# A helical minibinder against ribosomal protein eL18

The starting design is a 75-residue minibinder with three helices, and the modelling finds no settled way for it to sit on its target, large ribosomal subunit protein eL18 from Archaeoglobus fulgidus. All structures and binding effects here are computed, and would need experiments to confirm them.

Target: MRKSNPNLVTLIDVLLSESAKNEAPVWKEVAERLAKPRRLQAEVNVSKIEKYAKPNEYVVVPGKVLGSGSITKPVKVAALSFSEKAASKIREAGGVCMKIEELLKENPKGSGVRLMV

Starting design: SEEEERERAFRLILDLGKELYAEAEKLGSEEAEEAAEDILAEAFEVLKKGSLNVEEAKKRVEELREEFEKLIASQ

Folding the sequences together gives this model.
């Protein structure tokens, strides 16, 4: 969680509201993980995304995506932040980097969204 | 109902966490922000497990607010 990010509480509230509205439990789980203390925030390397995600799948990381390892699958990844190395690798593989609120707007029902931590 | 009670207890603690997080951010205190984050996490535990009823949640809010005030006074 970013120290000076005024939108975190708003994002948590929006995720909870949309989860209930759309009967989409993935967004409630994302909200719960975003509420965790900073020391417990997710940090996911591109290698884990490569290992578990399917091509063209949506993946949400409630934390930071890091650039260790390789990724060759075109995966659509939403996270709080991406290292520059991770973003470059994801895009080079034909994937997409987005904010969590952007994925929520695009897919409010959470269909086919994989939560990765 | 039990579900309504759980949700009310959750909301009491969540609202406190939101208030104190905003205060911590205004103060620029990382330690206070972490304390507020712990309160947010506690709210979700209450929702998931039903660990507190409404009256217990009200008392817990008073305890958490007092602890937070002591924390910021020590800085």

Each candidate is made from the working design, the best so far, and compared with it. Edits are always to the binder.

## The surfaces of helices 1 and 2

The first candidate combines E37R and F44R on helix 2, where neither old residue can be assigned a partner. In a word, the prediction is worse. The placement stays uncertain, so contacts cannot explain it, and both edits are dropped.

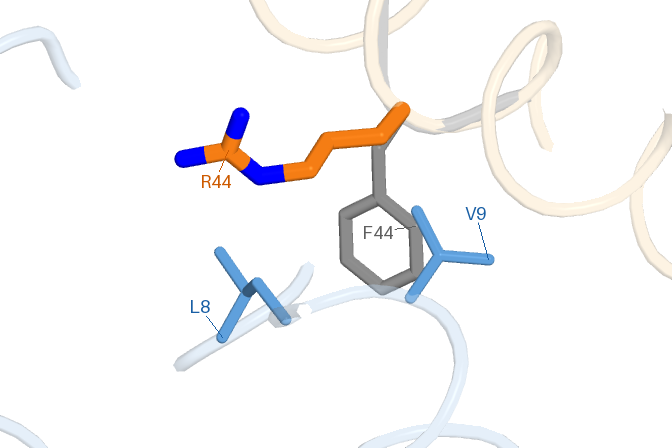
F44R near target L8 and V9, with the old binder laid onto the new pose, the old side chain gray, the new one orange and target residues blue. Each close-up shows one of several predicted models, with close polar atoms joined by dashes; the text goes by what most predictions agree on, which may be fewer bonds.

L40Y swaps a helix 2 leucine, also without a defined partner, for a larger aromatic. Our calculations indicate that it is about neutral toward complex formation. No reliable pose emerges, and L40 stays.

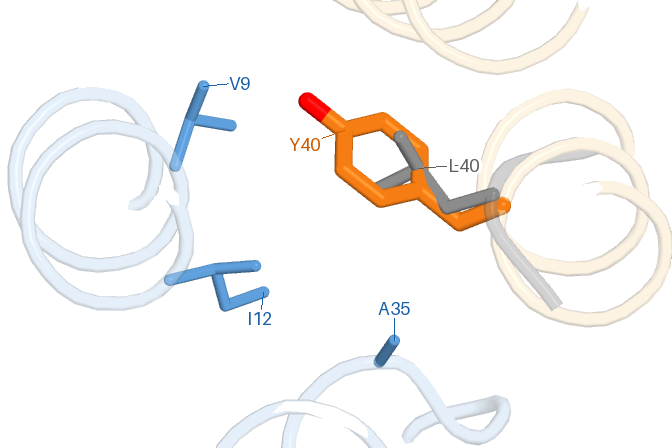
L40Y with target V9, I12 and A35.

E25K on helix 1 and E33Q on helix 2 replace two acids whose contacts are unknown. Put simply, the binder is expected to stick much as before. The more positive surface does not settle its position, and neither edit is kept.

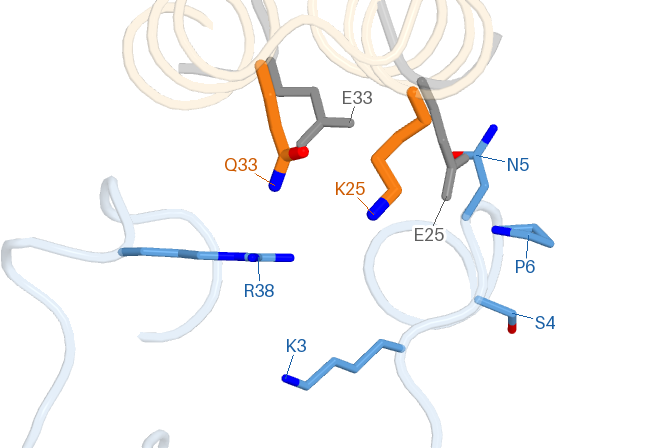
E25K and E33Q with target K3, S4, N5, P6 and R38.

E33S trims one of those same glutamates to a small polar group. On this prediction, binding would be little different. There is still no interface to interpret, and the starting design stands.

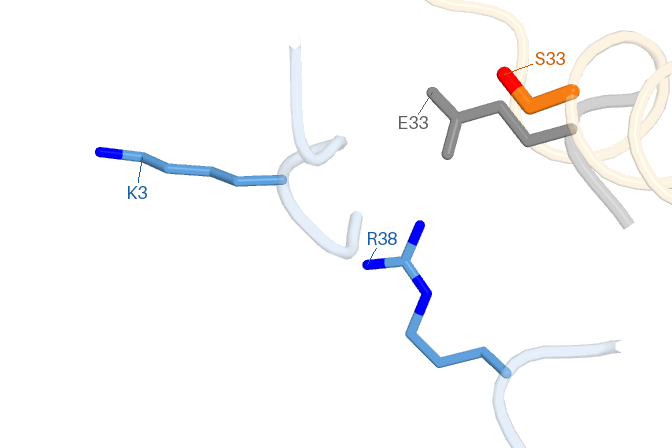
E33S with target K3 and R38.

Next comes F44R alone, trading an unplaced aromatic ring for a positive charge. If I had to sum up the prediction in a word, it'd be worse, so F44 stays. Losing hydrophobic surface may be the cost, though I have no trustworthy pose to support that.

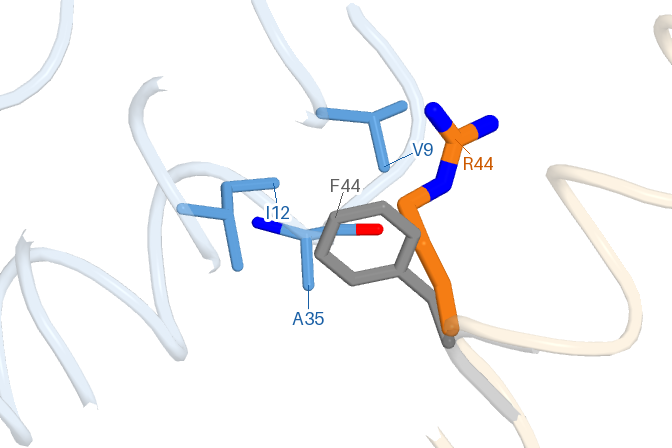
F44R near target V9, I12 and A35, with the old binder laid onto the new pose.

R11N and K18Q neutralize two basic residues on helix 1, neither with an assigned contact. Our calculations indicate that the pair disfavors complex formation, and it is set aside. The binder remains unplaced, and I cannot tell which edit is responsible.

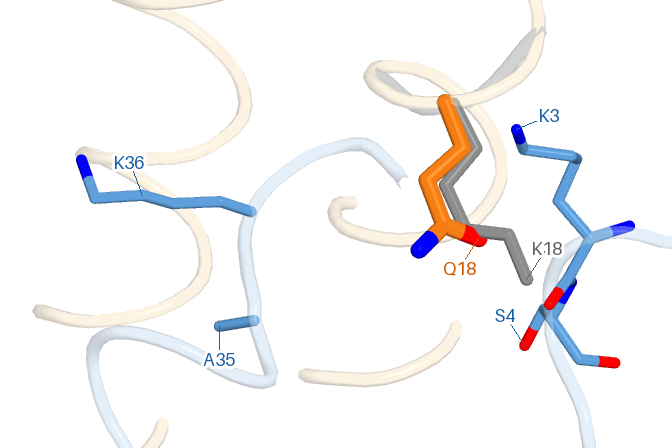
K18Q near target K3, S4, A35 and K36, with the old binder overlaid on the new pose.

K26R on helix 1 comes with E37S on helix 2, again at positions without known partners. Put simply, the binder is predicted to stick far more tightly, and this becomes the working design. It now docks in a defined way, with S37 against target P37 and R26 making no lasting contact. I suspect serine fits beside the proline where a long, charged glutamate cannot, but the edits are not tested separately.

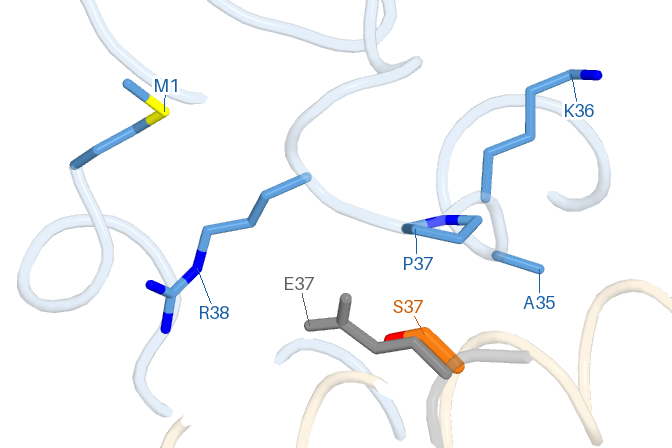
E37S with target M1, A35, K36, P37 and R38.

## The target's helical face and its charged rim

E34F and F44L change two helix 2 residues: E34 forms a salt bridge with target R39, while F44 lies against target L16, A31, E32 and A35. On this prediction, binding would be far weaker, and both are discarded. The defined pose disappears, plausibly because a charge pair is lost and leucine covers less of the patch than the ring does.

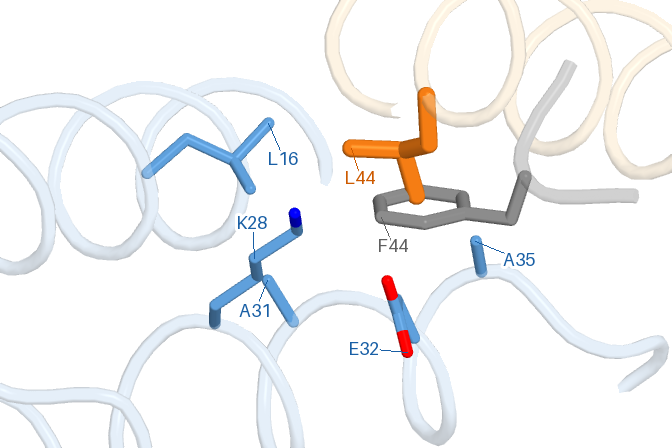
F44L with target L16, K28, A31, E32 and A35.

K18Y replaces a helix 1 lysine that rests on target V9 and D13 and pairs with the latter's charge, while F44H puts a polar ring on the patch around target L16. In two words, the forecast is far worse, and neither edit survives. The docking becomes uncertain, and a lost salt bridge and poorer hydrophobic packing could both contribute.

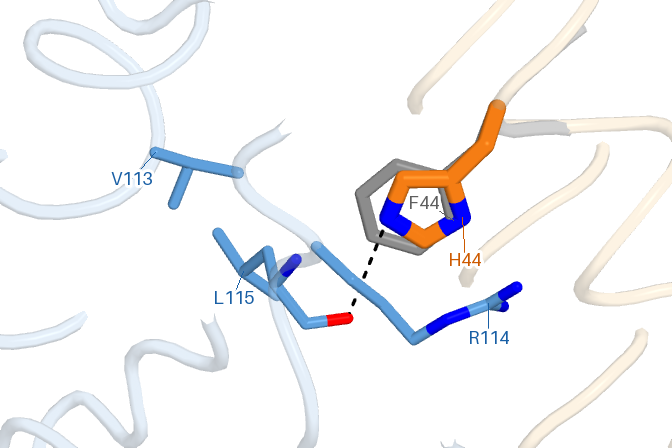
F44H near target V113, R114 and L115, with the old binder overlaid on the new pose.

Y21Q changes only the helix 1 tyrosine that covers target L8 and V9. Our calculations indicate that it strongly disfavors complex formation, so Y21 stays. No dependable pose remains. My reading is that these two aliphatic side chains need a broad ring against them, which a flexible amide cannot supply.

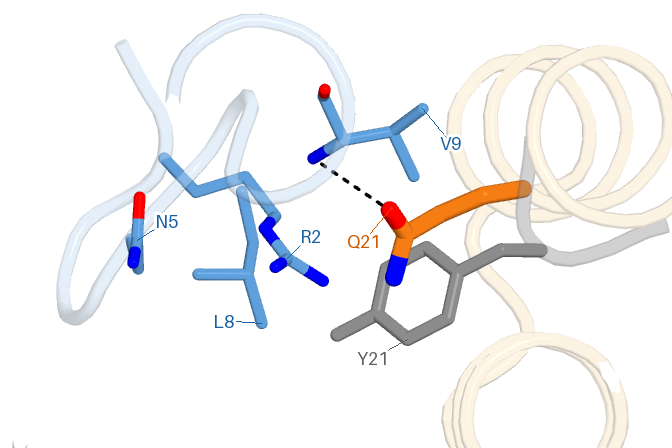
Y21Q with target R2, N5, L8 and V9.

E34M and K48H, both on helix 2, replace the salt-bridge partners of target R39 and E32, respectively. Put simply, the modelled binder sticks far less tightly, and the pair is dropped. M34 still leans on target R39 but offers no charge, and H48 finds no consistent partner. Binder Y21 also loses target L8. Binder E45 is no longer near the like-charged target E32, but that relief apparently cannot offset the losses.

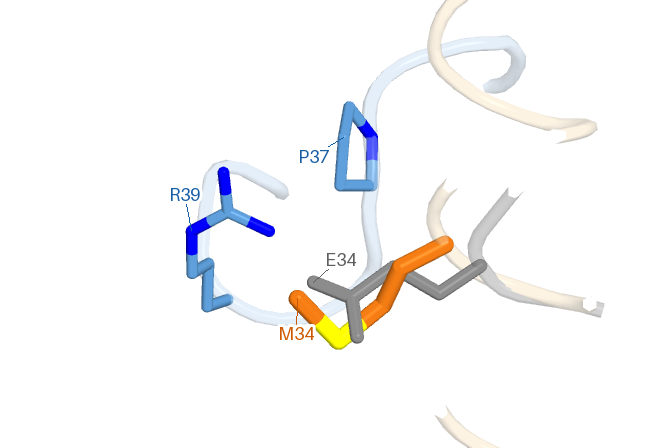
E34M with target P37 and R39.

## Helix 2 along target A35 and P37

L40M alters the leucine resting on target A35. On this prediction, binding would be stronger, and M40 joins the working design. Methionine touches the same alanine, so the contacts alone do not explain the gain. Its unbranched, flexible chain may simply fit the surface more comfortably.

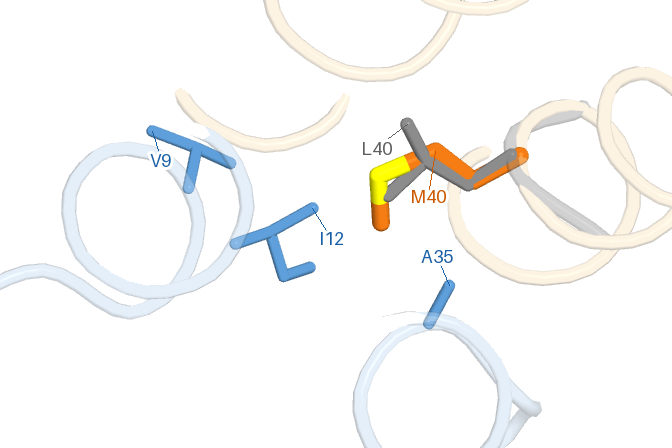
L40M with target V9, I12 and A35.

E34K reverses the charge that pairs with target R39, on a side chain now also touching target P37, and D38E lengthens an acid that only grazes those two residues. My short verdict on the prediction is far worse, and neither is kept. The binder loses its defined position. Repulsion between K34 and the target arginine is the natural suspect, although D38E may contribute.

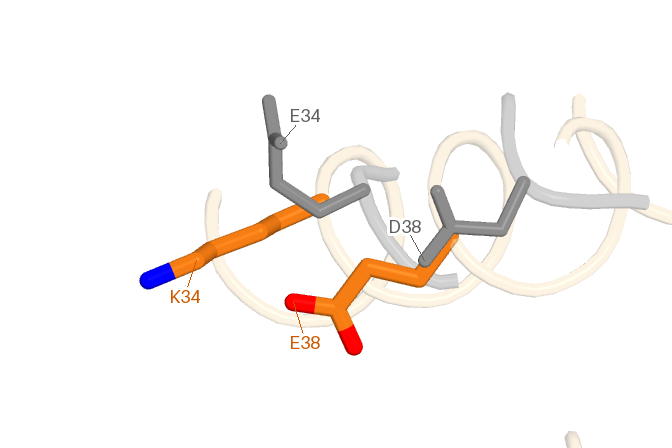
E34K and D38E, with the old binder laid onto the new pose and no target residue close enough to draw.

K18Y returns with F44M, changing the lysine on target V9 and D13 and the ring on the patch between target L16 and A35. Our calculations indicate that complex formation is heavily disfavored, so the working design stands. No new contacts can be trusted. Methionine is hydrophobic but lacks a flat face, which may matter, as may the missing charge at position 18.

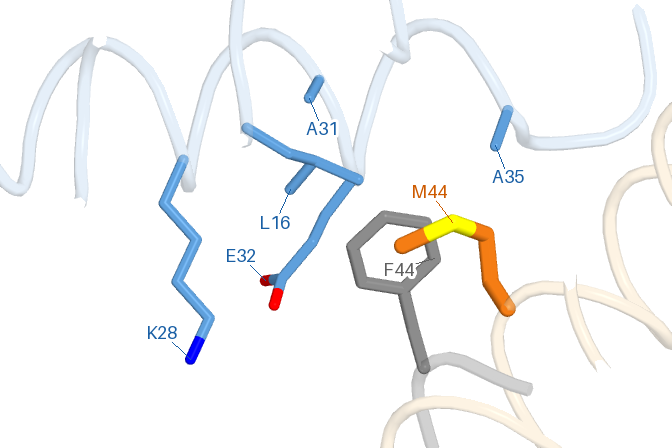
F44M with target L16, K28, A31, E32 and A35.

S37E restores glutamate where serine meets target P37, while E67K changes a helix 3 residue with no regular target contact. Put simply, the binder is expected to hold far less tightly, and both edits are dropped. The pose dissolves even with R26 present. That supports the idea that position 37 needs to be small, though I cannot exclude an effect of E67K.

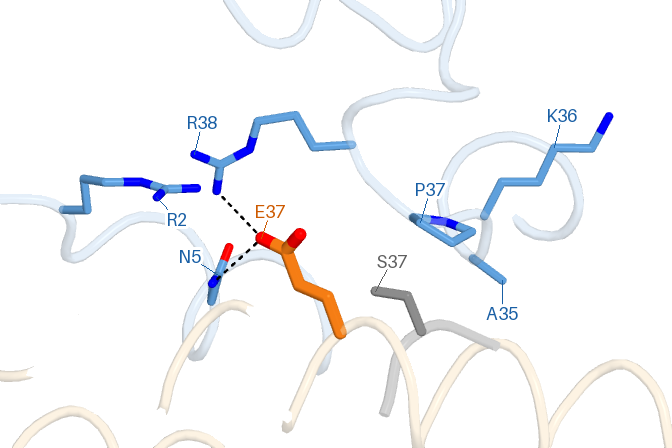
S37E with target R2, N5, A35, K36, P37 and R38.

E34Y puts an aromatic in place of the acid at target P37 and R39, and F44E does the reverse at target L16, A31, E32 and A35. On this prediction, binding would be much weaker, and neither is carried forward. The placement is unresolved. Besides removing a salt bridge, the pair would presumably force a carboxylate onto a largely nonpolar patch beside target E32.

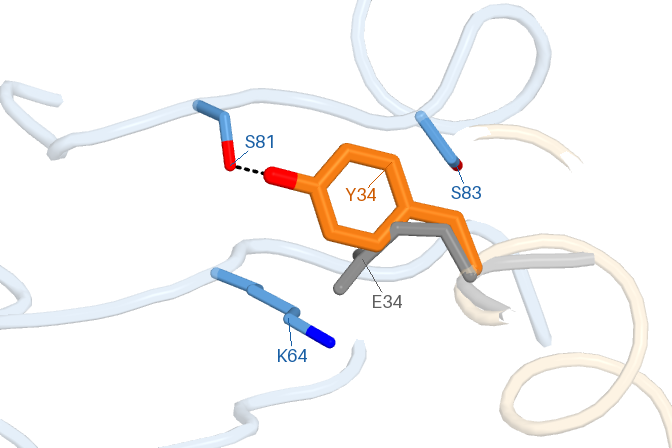
E34Y near target K64, S81 and S83, with the old binder overlaid on the new pose.

M40T and F44N put shorter, polar residues in place of the methionine on target A35 and the ring on the adjoining patch. Summed up briefly, the computed result is far worse, so M40 and F44 remain. There is no clear docking, probably because too little hydrophobic surface is left on this stretch of helix 2.

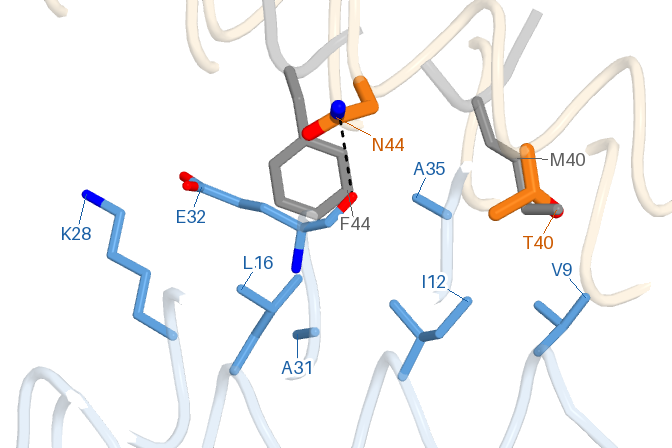
M40T and F44N with target V9, I12, L16, K28, A31, E32 and A35.

## The margins of the interface

A41S and L47D change helix 2 residues that only brush target A35 and K28, respectively. Our calculations indicate that the pair favors complex formation, and both enter the working design. S41 lightly touches target A35, K36 and P37, while D47 forms a salt bridge with target K28. The new charge pair seems the likelier source of the gain, but neither edit is tried alone.

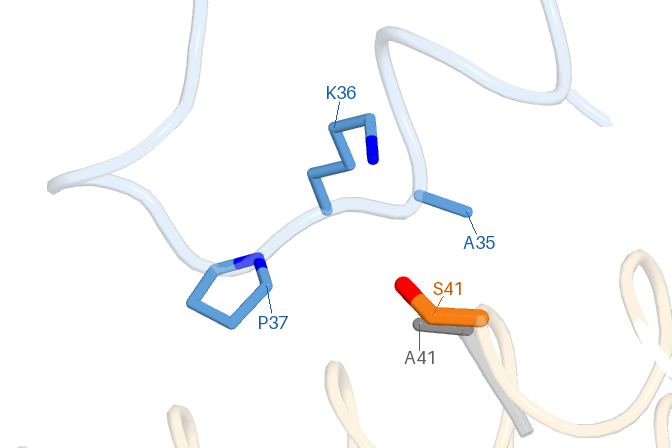
A41S with target A35, K36 and P37.

N53T in a loop and E62K on helix 3 alter residues with no persistent target contact. Put simply, the binder is predicted to stick about as before, and the edits are not adopted. Neither new residue engages the target. Elsewhere, binder E30 gains a salt bridge with target R38 and binder R11 loses one with target D13, changes that may roughly cancel.

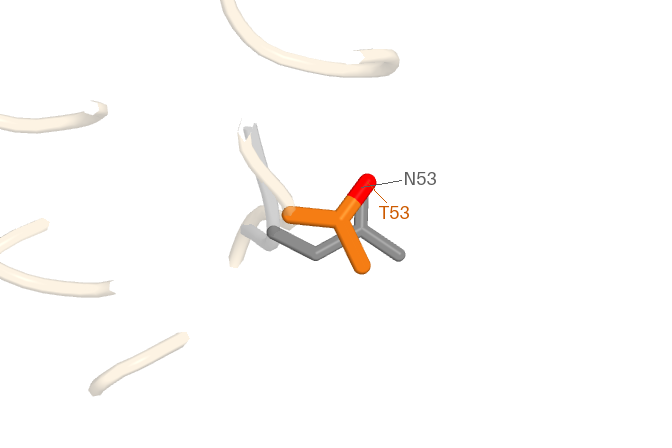
N53T, with no target residue close enough to draw.

## The interface as a whole

The best design overall carries K26R, E37S, L40M, A41S and L47D. It is predicted to bind far better than the start, with a confidently modelled interface.

Final design: SEEEERERAFRLILDLGKELYAEAERLGSEEAEEAASDIMSEAFEVDKKGSLNVEEAKKRVEELREEFEKLIASQ

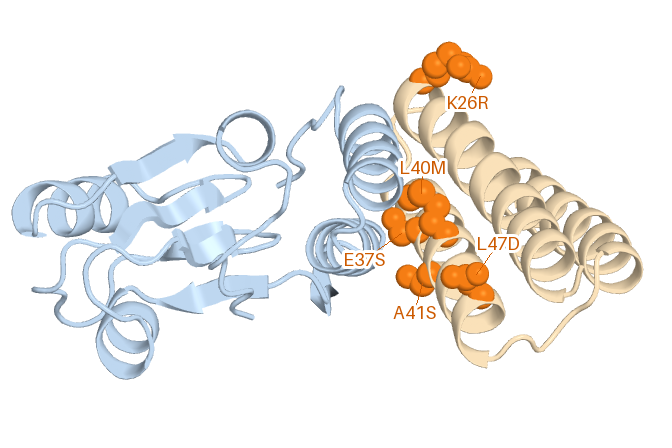
The whole final complex, with the target pale blue, the binder pale orange and side chains that differ from the start as orange spheres.

The predictions favor a hydrophobic center built from two binder helices. On helix 1, Y21 covers target L8 and V9, and F10, which is never varied, meets target L16. On helix 2, a flexible M40 lies on target I12 and A35, and aromatic F44 spans target L16, K28, A31, E32 and A35. Single edits support Y21 and M40. Every candidate lacking F44 fares worse in the calculations, though only arginine is tried there alone. Beside target P37, a small residue such as S37 appears to fit best.

Around that center, the predictions favor complementary charges. Binder R11 and K18 pair with target D13, binder E33 and E34 with target R38 and R39, binder D47 with target K28, and binder K48 with target E32. The evidence comes mostly from combined edits, so the worth of each bridge is uncertain. On these predictions, I would keep the rings at 21 and 44, and avoid polar replacements in the center, a long charged side chain at 37, and removing or reversing the paired charges on the rim.